The starting design is a nanobody modelled against Rof, a transcriptional antiterminator from Xanthomonadales.

Target sequence: MPAMPDTPVPYVPINCEFHDVLEATATRRATVVIRFLDDAGLPQQRDTRIVTLSARDGIEYAELATGERVRLDRLLDVDGTALADFATPE

Starting nanobody: EVQLVESGGGLVQPGRSLTLSCAASGFTGIPVLIGWYRQAPGKQRELVAAILGGRLLYADSVKGRFTISRDNAKNSIYLQMNSLRPEDTALYYCAAIGSSNLTDLYWGQGTQVTVSS

A model of the two together, with the target as the first chain:
């Protein structure tokens, strides 16, 4: 049988400027509105704090004070700063 | 007035391929998310593949088998499904999040994909 194609990149790092927003938010220990896609890919909203940013198996996560761990590439916005506003030029 | 219209579903044998299409209209700007969800009998609706802020997302379960793409000239997105398995049997929905309300997920009517001998 022909070789099956490799898996598409399972995680592509988010825009660096958005990542800086996340780091700043975690450092400030700010309780903010965070919107994200849950494990089923459905939009959720929390009013909480980012405890830390972490990485496991090459995937980056925001660990929320709610106990939830959210992949950074599934965030919609943090404190009114939307992921979509950081589209890569070109 | 947002409309998402899916097409391309059908009955196919395991190991075969199928392409789904979704025509999108009525958005006032570029959707923050546009993509595909599916719901198998007895299961929760789940994300399959999406374009989120220009980035591609895939469910782990479709690892390297499915590819999402977009044709902006036709306001359409596509899901190329290769190496189909019986567990891919589901009602497939086109879905989108608009730029003005990040909690409003718009849904199409769905197109059935059945993978069976």
């Amino acid at each position: 049988m022909p070789a099956m194609p490799d898996t598409p990149v399972p995680y592509v790092p988010i825009n660096c400027e958005f990542h800086d927003v996340l780091e700043a938010t975690a450092t400030r220990r700010a309780t903010v509105v965070i919107r994200f896609l849950d494990d089923a890919g459905l939009p959720q909203q929390r009013d909480t704090r980012i405890v830390t940013l972490s990485a496991r198996d090459g995937i980056e996560y925001a660990e929320l004070a709610t106990g939830e761990r959210v992949r950074l590439d599934r965030l919609l916005d943090v404190d009114g700063t939307a992921l979509a506003d950081f589209a890569t030029p070109e | 007035e947002v409309q998402l219209v899916e097409s391309g579903g059908g009955l196919v044998q395991p190991g075969r391929s199928l392409t789904l299409s979704c025509a999108a209209s009525g958005f006032t700007g570029i959707p923050v998310l546009i993509g595909w969800y599916r719901q198998a009998p007895g299961k929760q609706r789940e994300l399959v593949a999406a374009i989120l802020g220009g980035r591609l997302l895939y469910a782990d379960s479709v690892k390297g088998r499915f590819t999402i793409s977009r044709d902006n000239a036709k306001n359409s997105i596509y899901l190329q499904m290769n190496s189909l398995r019986p567990e891919d049997t589901a009602l497939y929905y086109c879905a989108a999040i608009g730029s003005s309300n990040l909690t409003d997920l718009y849904w199409g009517q769905g197109t059935q994909v059945t993978v069976s001998s």

Nothing here is measured in a lab: structures and outcomes alike are computed. Numbering runs sequentially along each chain, without an antibody scheme.

The nanobody uses all three binding loops (CDRs). In CDR1, Val32 meets target Ala84 and Leu33 meets target Leu37. In CDR2, Leu52 rests on target Leu76 and Leu83, while Arg55 reaches the target loop from Val12 to Ile14. CDR3 covers target Arg35, Pro43, Leu76 and Asp77, and framework residues Tyr37, Leu47 and Trp107 hold target Ala40 to Leu42. Each variant mutates the incumbent, the best nanobody so far.

## Variant 1

What is the binding outcome of arginine 55 to asparagine with isoleucine 97 to proline?

Prediction: Impaired binding. Asn55 gives up arginine's hydrogen bonds to the backbone of target Val12 and Pro13, along with its packing. In CDR3, Pro97 loses target Pro43 and Leu76. Either loss could be responsible.

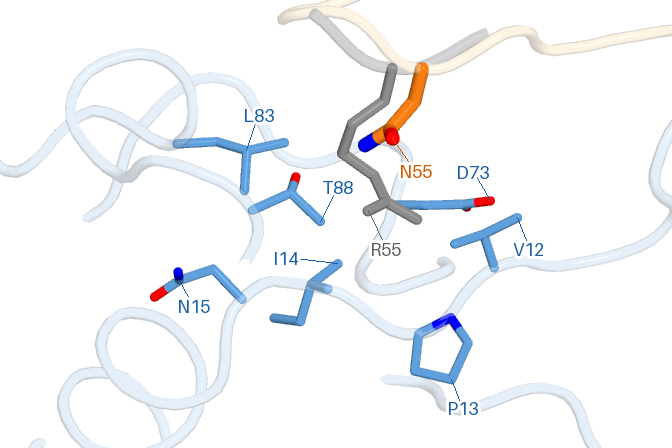
Arginine 55 to asparagine near target Val12, Pro13 and Ile14, with the old side chain gray, the new orange and the target blue. Dashes in these pictures mark polar contacts in a single prediction; the description keeps to bonds found in a majority of the models.

## Variant 2

Does leucine 52 to arginine with leucine 105 to tryptophan bind worse than the incumbent?

Prediction: Yes, worse. Arg52 adds a hydrogen bond to target Asp73's backbone, and CDR3's Trp105 spreads from target Pro43 onto Arg35 and Leu76. But the pose shifts and binder Leu102 loses its packing, which may outweigh the gains.

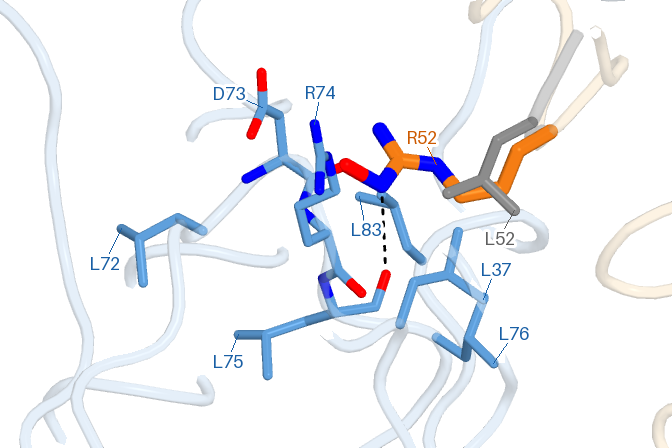
Leucine 52 to arginine near target Asp73, Leu76 and Leu83.

## Variant 3

After leucine 52 to histidine and aspartate 104 to serine, how well does the nanobody bind?

Prediction: Probably better than before. His52 keeps leucine's contacts with target Leu76 and Leu83 and hydrogen-bonds to the backbone of target Leu75. A compact ring with polar nitrogens plausibly suits a greasy patch edged by exposed backbone. CDR3 position 104 has no stable contact before or after, though removing its charge may contribute. This variant becomes the incumbent.

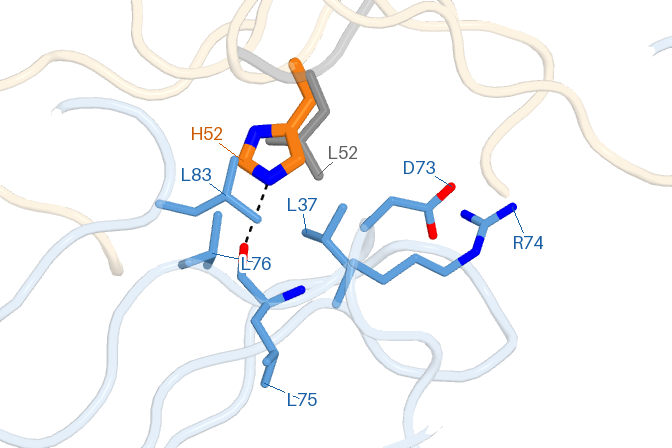
Leucine 52 to histidine near target Leu75, Leu76 and Leu83.

## Variant 4

How does leucine 33 to isoleucine with leucine 102 to methionine compare with the incumbent?

Prediction: It probably underperforms. Ile33 trades target Leu37 for Leu76, while Met102 keeps target Leu76 and Asp77 but loses Arg35. Binder Val32, Ile97 and Thr103 also shed contacts, suggesting that shape matters even among hydrophobic residues.

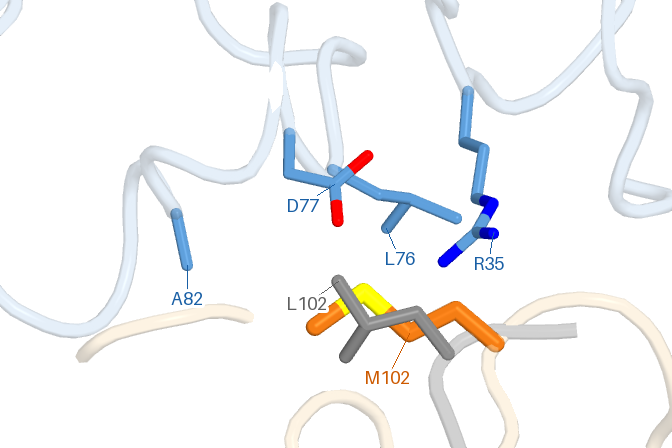
Leucine 102 to methionine near target Arg35, Leu76 and Asp77.

## Variant 5

What is the binding outcome of histidine 52 to valine with arginine 55 to leucine?

Prediction: Impaired binding. Neither new side chain can hydrogen-bond, so the links to the target backbone at Leu75 and Pro13 disappear. Little packing compensates: Val52 only grazes target Leu76, and Leu55 leaves target Ile14 to brush Leu83 and Ala87.

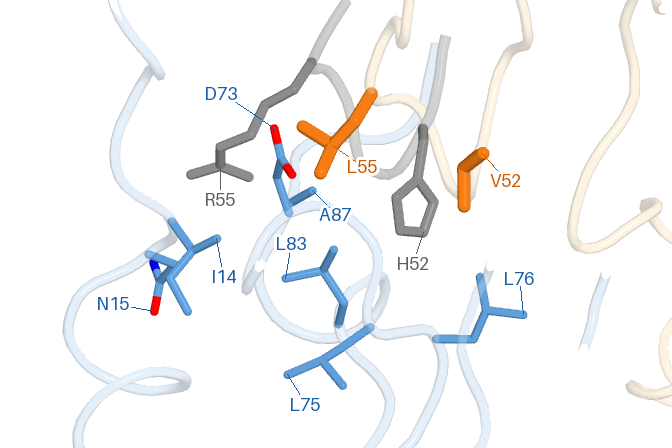
Histidine 52 to valine and arginine 55 to leucine near target Ile14, Leu76 and Leu83.

## Variant 6

Does threonine 103 to asparagine with leucine 105 to arginine bind worse than the incumbent?

Prediction: Yes, worse. Arg105 still meets target Pro43, but Asn103 loses target Arg35 and binder Leu102 slips off target Leu76. A new hydrogen bond from binder Gly98's backbone to target Arg35 apparently cannot offset the looser CDR3 packing.

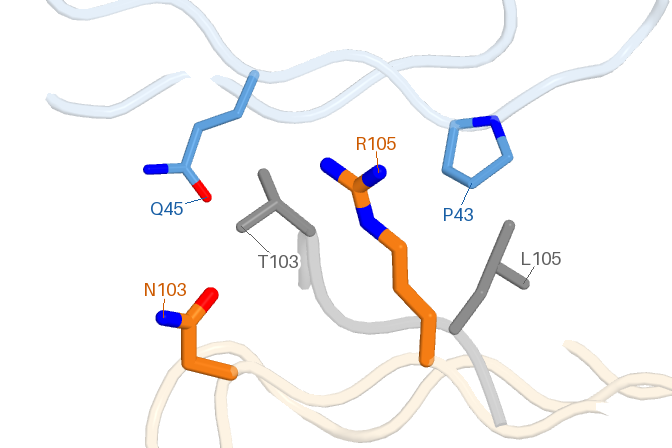
Threonine 103 to asparagine and leucine 105 to arginine near target Pro43 and Gln45, with the old binder overlaid on the new pose.

## Variant 7

After leucine 33 to isoleucine and leucine 102 to asparagine, how well does the nanobody bind?

Prediction: Probably far less well. Ile33 keeps target Leu37 and adds Leu76, but the polar Asn102 abandons target Arg35, Leu76 and Asp77. Losing that hydrophobic cover is a likely cause, though the mutations are not separated.

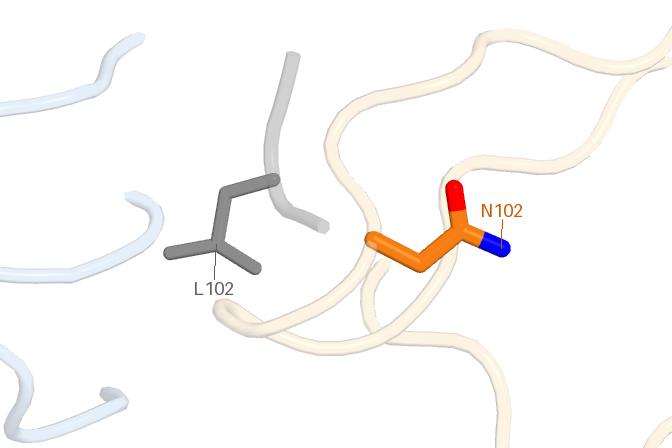
Leucine 102 to asparagine, with the old binder overlaid on the new pose and no target residue near enough to draw.

## Variant 8

How does histidine 52 to glutamine with leucine 57 to arginine compare with the incumbent?

Prediction: It probably underperforms by a wide margin. Gln52 loses the hydrogen bond to target Leu75 and only skims the surrounding patch. In CDR2, Leu57 lies against target Asp73, whereas Arg57 sits beside target Arg74, where the positive charges may repel.

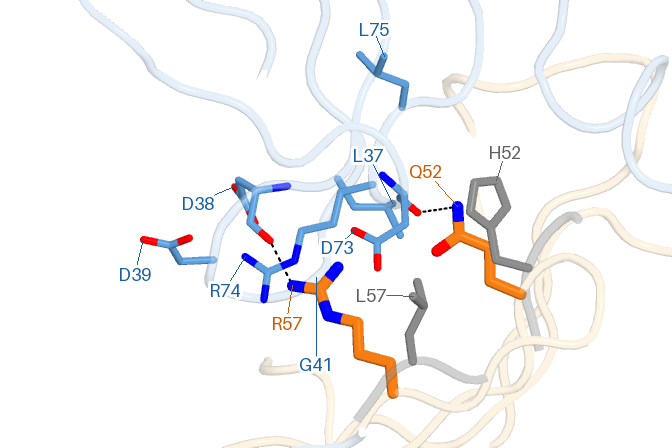
Histidine 52 to glutamine and leucine 57 to arginine near target Asp73, Arg74 and Leu75.

## Variant 9

What is the binding outcome of arginine 55 to methionine with leucine 102 to asparagine?

Prediction: Impaired binding. Met55 loses the hydrogen bond to target Pro13 but lies along target Val12, Ile14 and Asp73 in a shifted pose. Asn102 again makes no lasting contact, adding to the suspicion that leucine matters there.

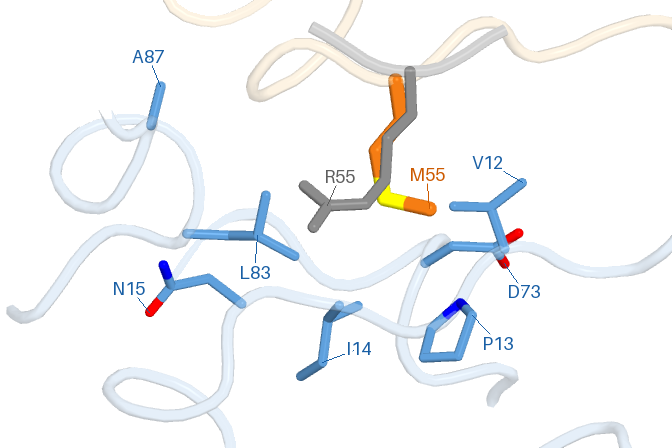
Arginine 55 to methionine near target Val12, Ile14 and Asp73.

## Variant 10

Does leucine 33 to phenylalanine with glycine 53 to methionine bind worse than the incumbent?

Prediction: Yes, far worse. No reliable pose emerges, so the new contacts cannot be read. Leu33 already meets target Leu37, and CDR2's Gly53 skirts target Leu83 and Ala84, so added bulk may crowd either site.

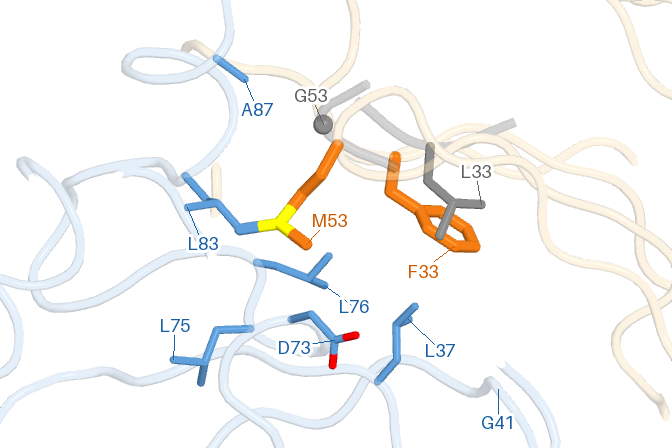
Leucine 33 to phenylalanine and glycine 53 to methionine near target Leu37 and Leu83.

## Variant 11

After histidine 52 to arginine and isoleucine 97 to leucine, how well does the nanobody bind?

Prediction: Probably far less well. Leu97 retains target Pro43 and Leu76. Arg52 hydrogen-bonds to the target backbone at Asp73 and Leu75 but leaves Leu83, while binder Val32, Arg55 and Leu57 lose packing. Extra hydrogen bonding seems a poor substitute for a close fit.

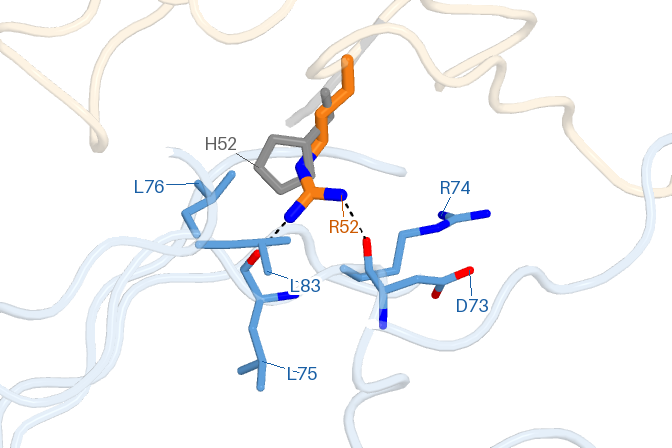
Histidine 52 to arginine near target Asp73, Leu75 and Leu83.

## Variant 12

How does glycine 53 to glutamine with threonine 103 to histidine compare with the incumbent?

Prediction: It probably falls far short. Gln53 gains packing against target Leu83, while His103 keeps only a glancing contact with target Arg35. These changes hardly explain so large a drop; the loop may need glycine's backbone freedom.

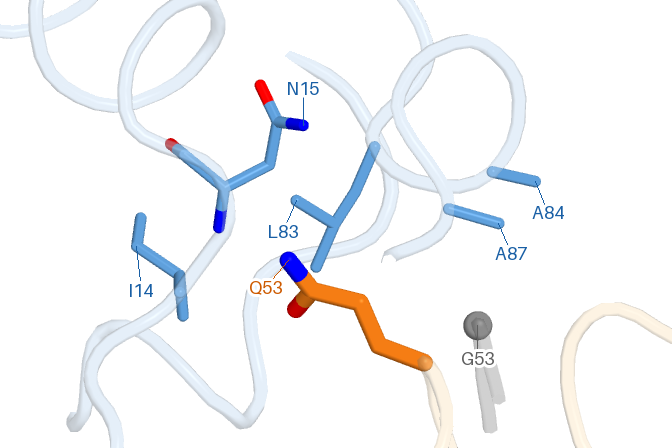
Glycine 53 to glutamine near target Leu83, Ala84 and Ala87.

## Variant 13

What is the binding outcome of leucine 33 to isoleucine with isoleucine 97 to threonine?

Prediction: Greatly impaired binding. Ile33 touches target Leu76 as well as Leu37, but the smaller, polar Thr97 loses target Pro43 and Leu76. That surface probably favors a hydrophobic partner, although Ile33 may share the blame.

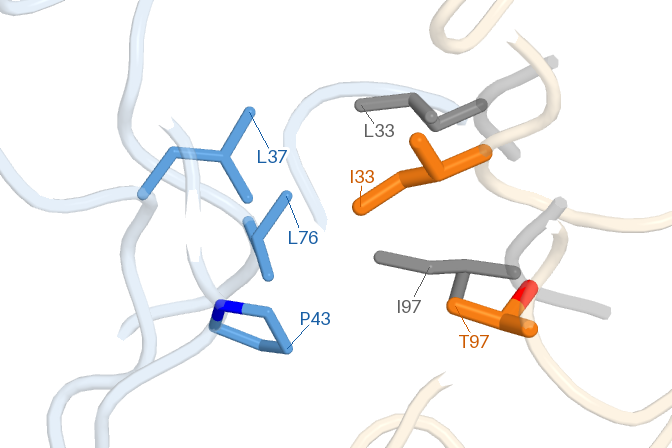
Leucine 33 to isoleucine and isoleucine 97 to threonine near target Leu37, Pro43 and Leu76.

## Variant 14

Does histidine 52 to tryptophan with tyrosine 58 to lysine bind worse than the incumbent?

Prediction: Yes, far worse. Trp52 touches more of the target but loses the hydrogen bond to its Leu75. Binder Leu57 and Leu102 lose contacts, as though the large ring props the interface open. CDR2 position 58 stays marginal, brushing target Val9.

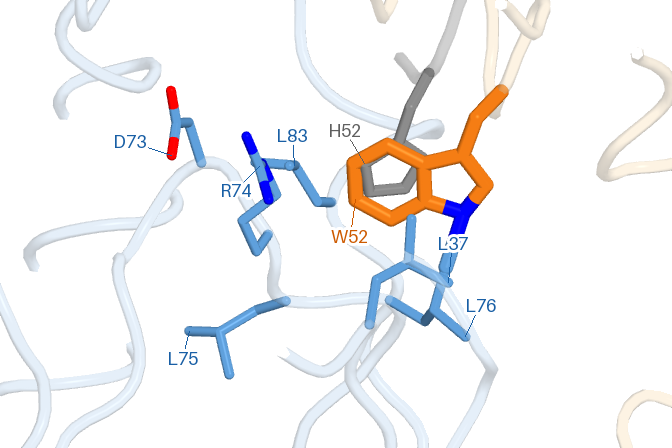
Histidine 52 to tryptophan near target Leu37, Leu75, Leu76 and Leu83.

## Variant 15

After leucine 33 to tryptophan and leucine 57 to asparagine, how well does the nanobody bind?

Prediction: Probably far less well. The pose is too uncertain for contacts to explain why. Tryptophan may be too large beside target Leu37, and asparagine may not reproduce leucine's fit against target Asp73.

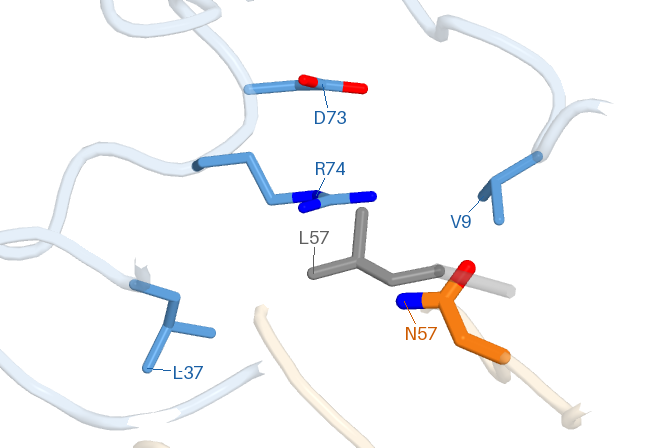
Leucine 57 to asparagine near target Asp73 and Arg74.

## Variant 16

How does valine 32 to isoleucine with glycine 54 to arginine compare with the incumbent?

Prediction: It probably underperforms. Though larger than valine, Ile32 makes only light contact with target Ala84, suggesting a poorer fit. In CDR2, Arg54 offers little in return, grazing target Thr88 where glycine grazes Ala87.

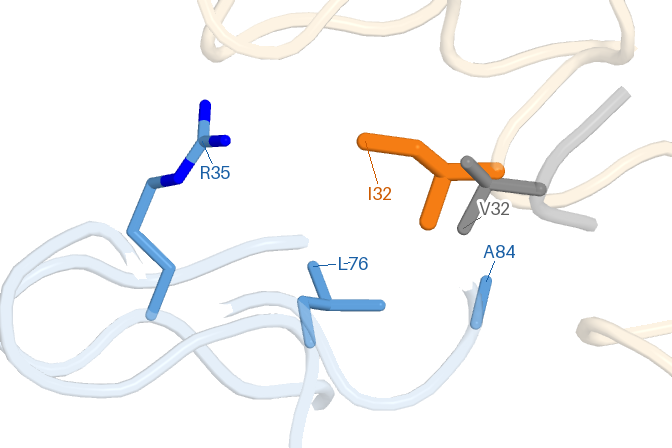
Valine 32 to isoleucine near target Leu76 and Ala84.

## Variant 17

What is the binding outcome of glycine 54 to arginine with tyrosine 58 to aspartate?

Prediction: Impaired binding. Both positions stay peripheral, Arg54 by target Ala87 and Thr88, and Asp58 by target Val9 and Arg74. Binder His52 nevertheless loses its hydrogen bond to target Leu75, suggesting an indirect disturbance of CDR2.

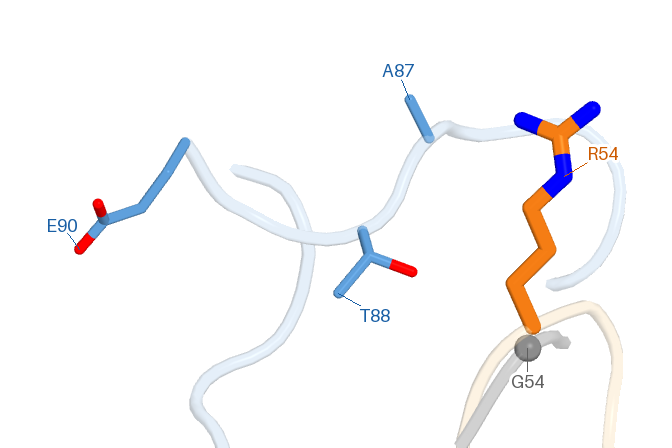
Glycine 54 to arginine near target Ala87, Thr88 and Glu90.

## Variant 18

Does isoleucine 30 to proline with arginine 55 to isoleucine bind worse than the incumbent?

Prediction: No, better. Ile55 gives up the hydrogen bond to target Pro13, keeps target Ile14 and adds Asp73, so good packing can apparently replace that bond. CDR1 position 30 has no stable contact either way, but proline may help by stiffening the loop. Both mutations pass into the new incumbent.

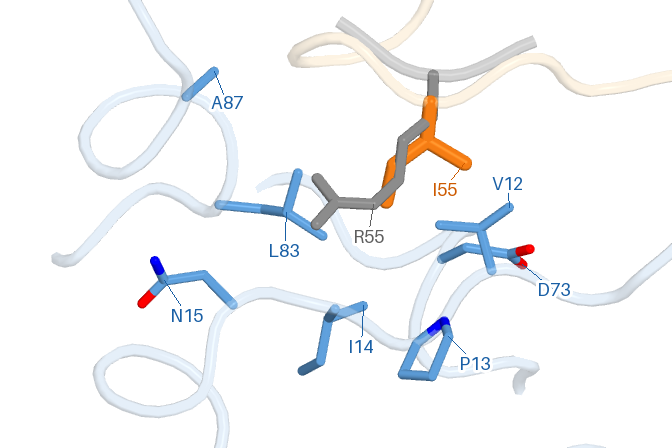
Arginine 55 to isoleucine near target Pro13, Ile14 and Asp73.

## Variant 19

After glycine 53 to aspartate and isoleucine 97 to leucine, how well does the nanobody bind?

Prediction: Probably far less well. Asp53 presses against target Ala84 and hydrogen-bonds to its backbone, but binder Val32 loses that residue and His52 loses its bond to target Leu75. Leu97 keeps target Leu76 but drops Pro43. The new contact seems to come at its neighbors' expense.

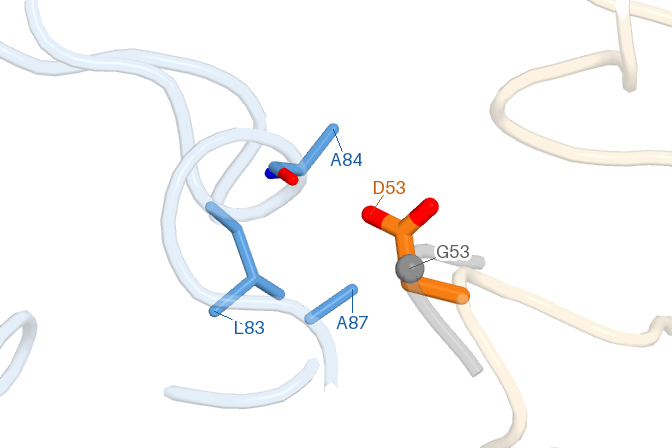
Glycine 53 to aspartate near target Leu83, Ala84 and Ala87.

## What the predictions favor

Variant 18 is the best design, with a confidently modelled interface and far better predicted binding than the start. It carries isoleucine 30 to proline, leucine 52 to histidine, arginine 55 to isoleucine and aspartate 104 to serine.

Final sequence: EVQLVESGGGLVQPGRSLTLSCAASGFTGPPVLIGWYRQAPGKQRELVAAIHGGILLYADSVKGRFTISRDNAKNSIYLQMNSLRPEDTALYYCAAIGSSNLTSLYWGQGTQVTVSS

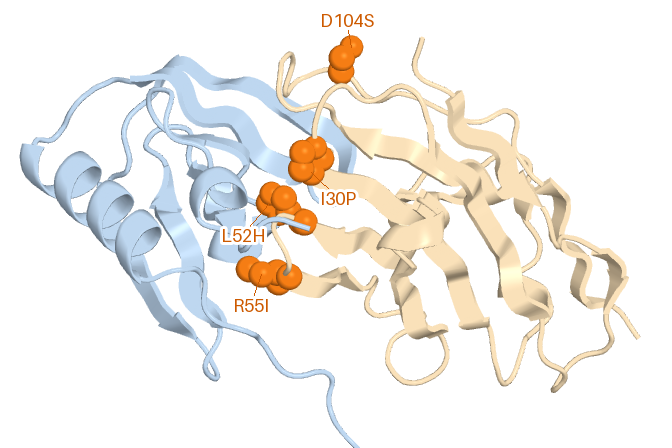
The final complex, with the target pale blue, the binder pale orange and side chains changed from the start as orange spheres.

Because the mutations come in pairs, preferences at single positions are inferences. The predictions favor close hydrophobic packing around target Leu76, supported by hydrogen bonds to the target backbone. In CDR2, histidine at 52 supplies both, while isoleucine at 55 and leucine at 57 together cover target Ile14 and Asp73. In CDR3, they favor aliphatic Ile97, Leu102 and Leu105, with Thr103 against target Arg35. In CDR1, Val32 and Leu33 fit target Ala84 and Leu37. Framework Tyr37, Leu47 and Trp107 hold target Ala40 to Leu42, though alternatives there are untested.

The predictions disfavor replacing the binder's glycines at 53 and 54, adding bulk at 33, putting polar residues at 97 or 102, and placing a positive charge at 57 beside target Arg74. Even conservative swaps at 32, 33 and 97 appear only in poorer variants, and a new contact seldom pays when neighboring packing is lost.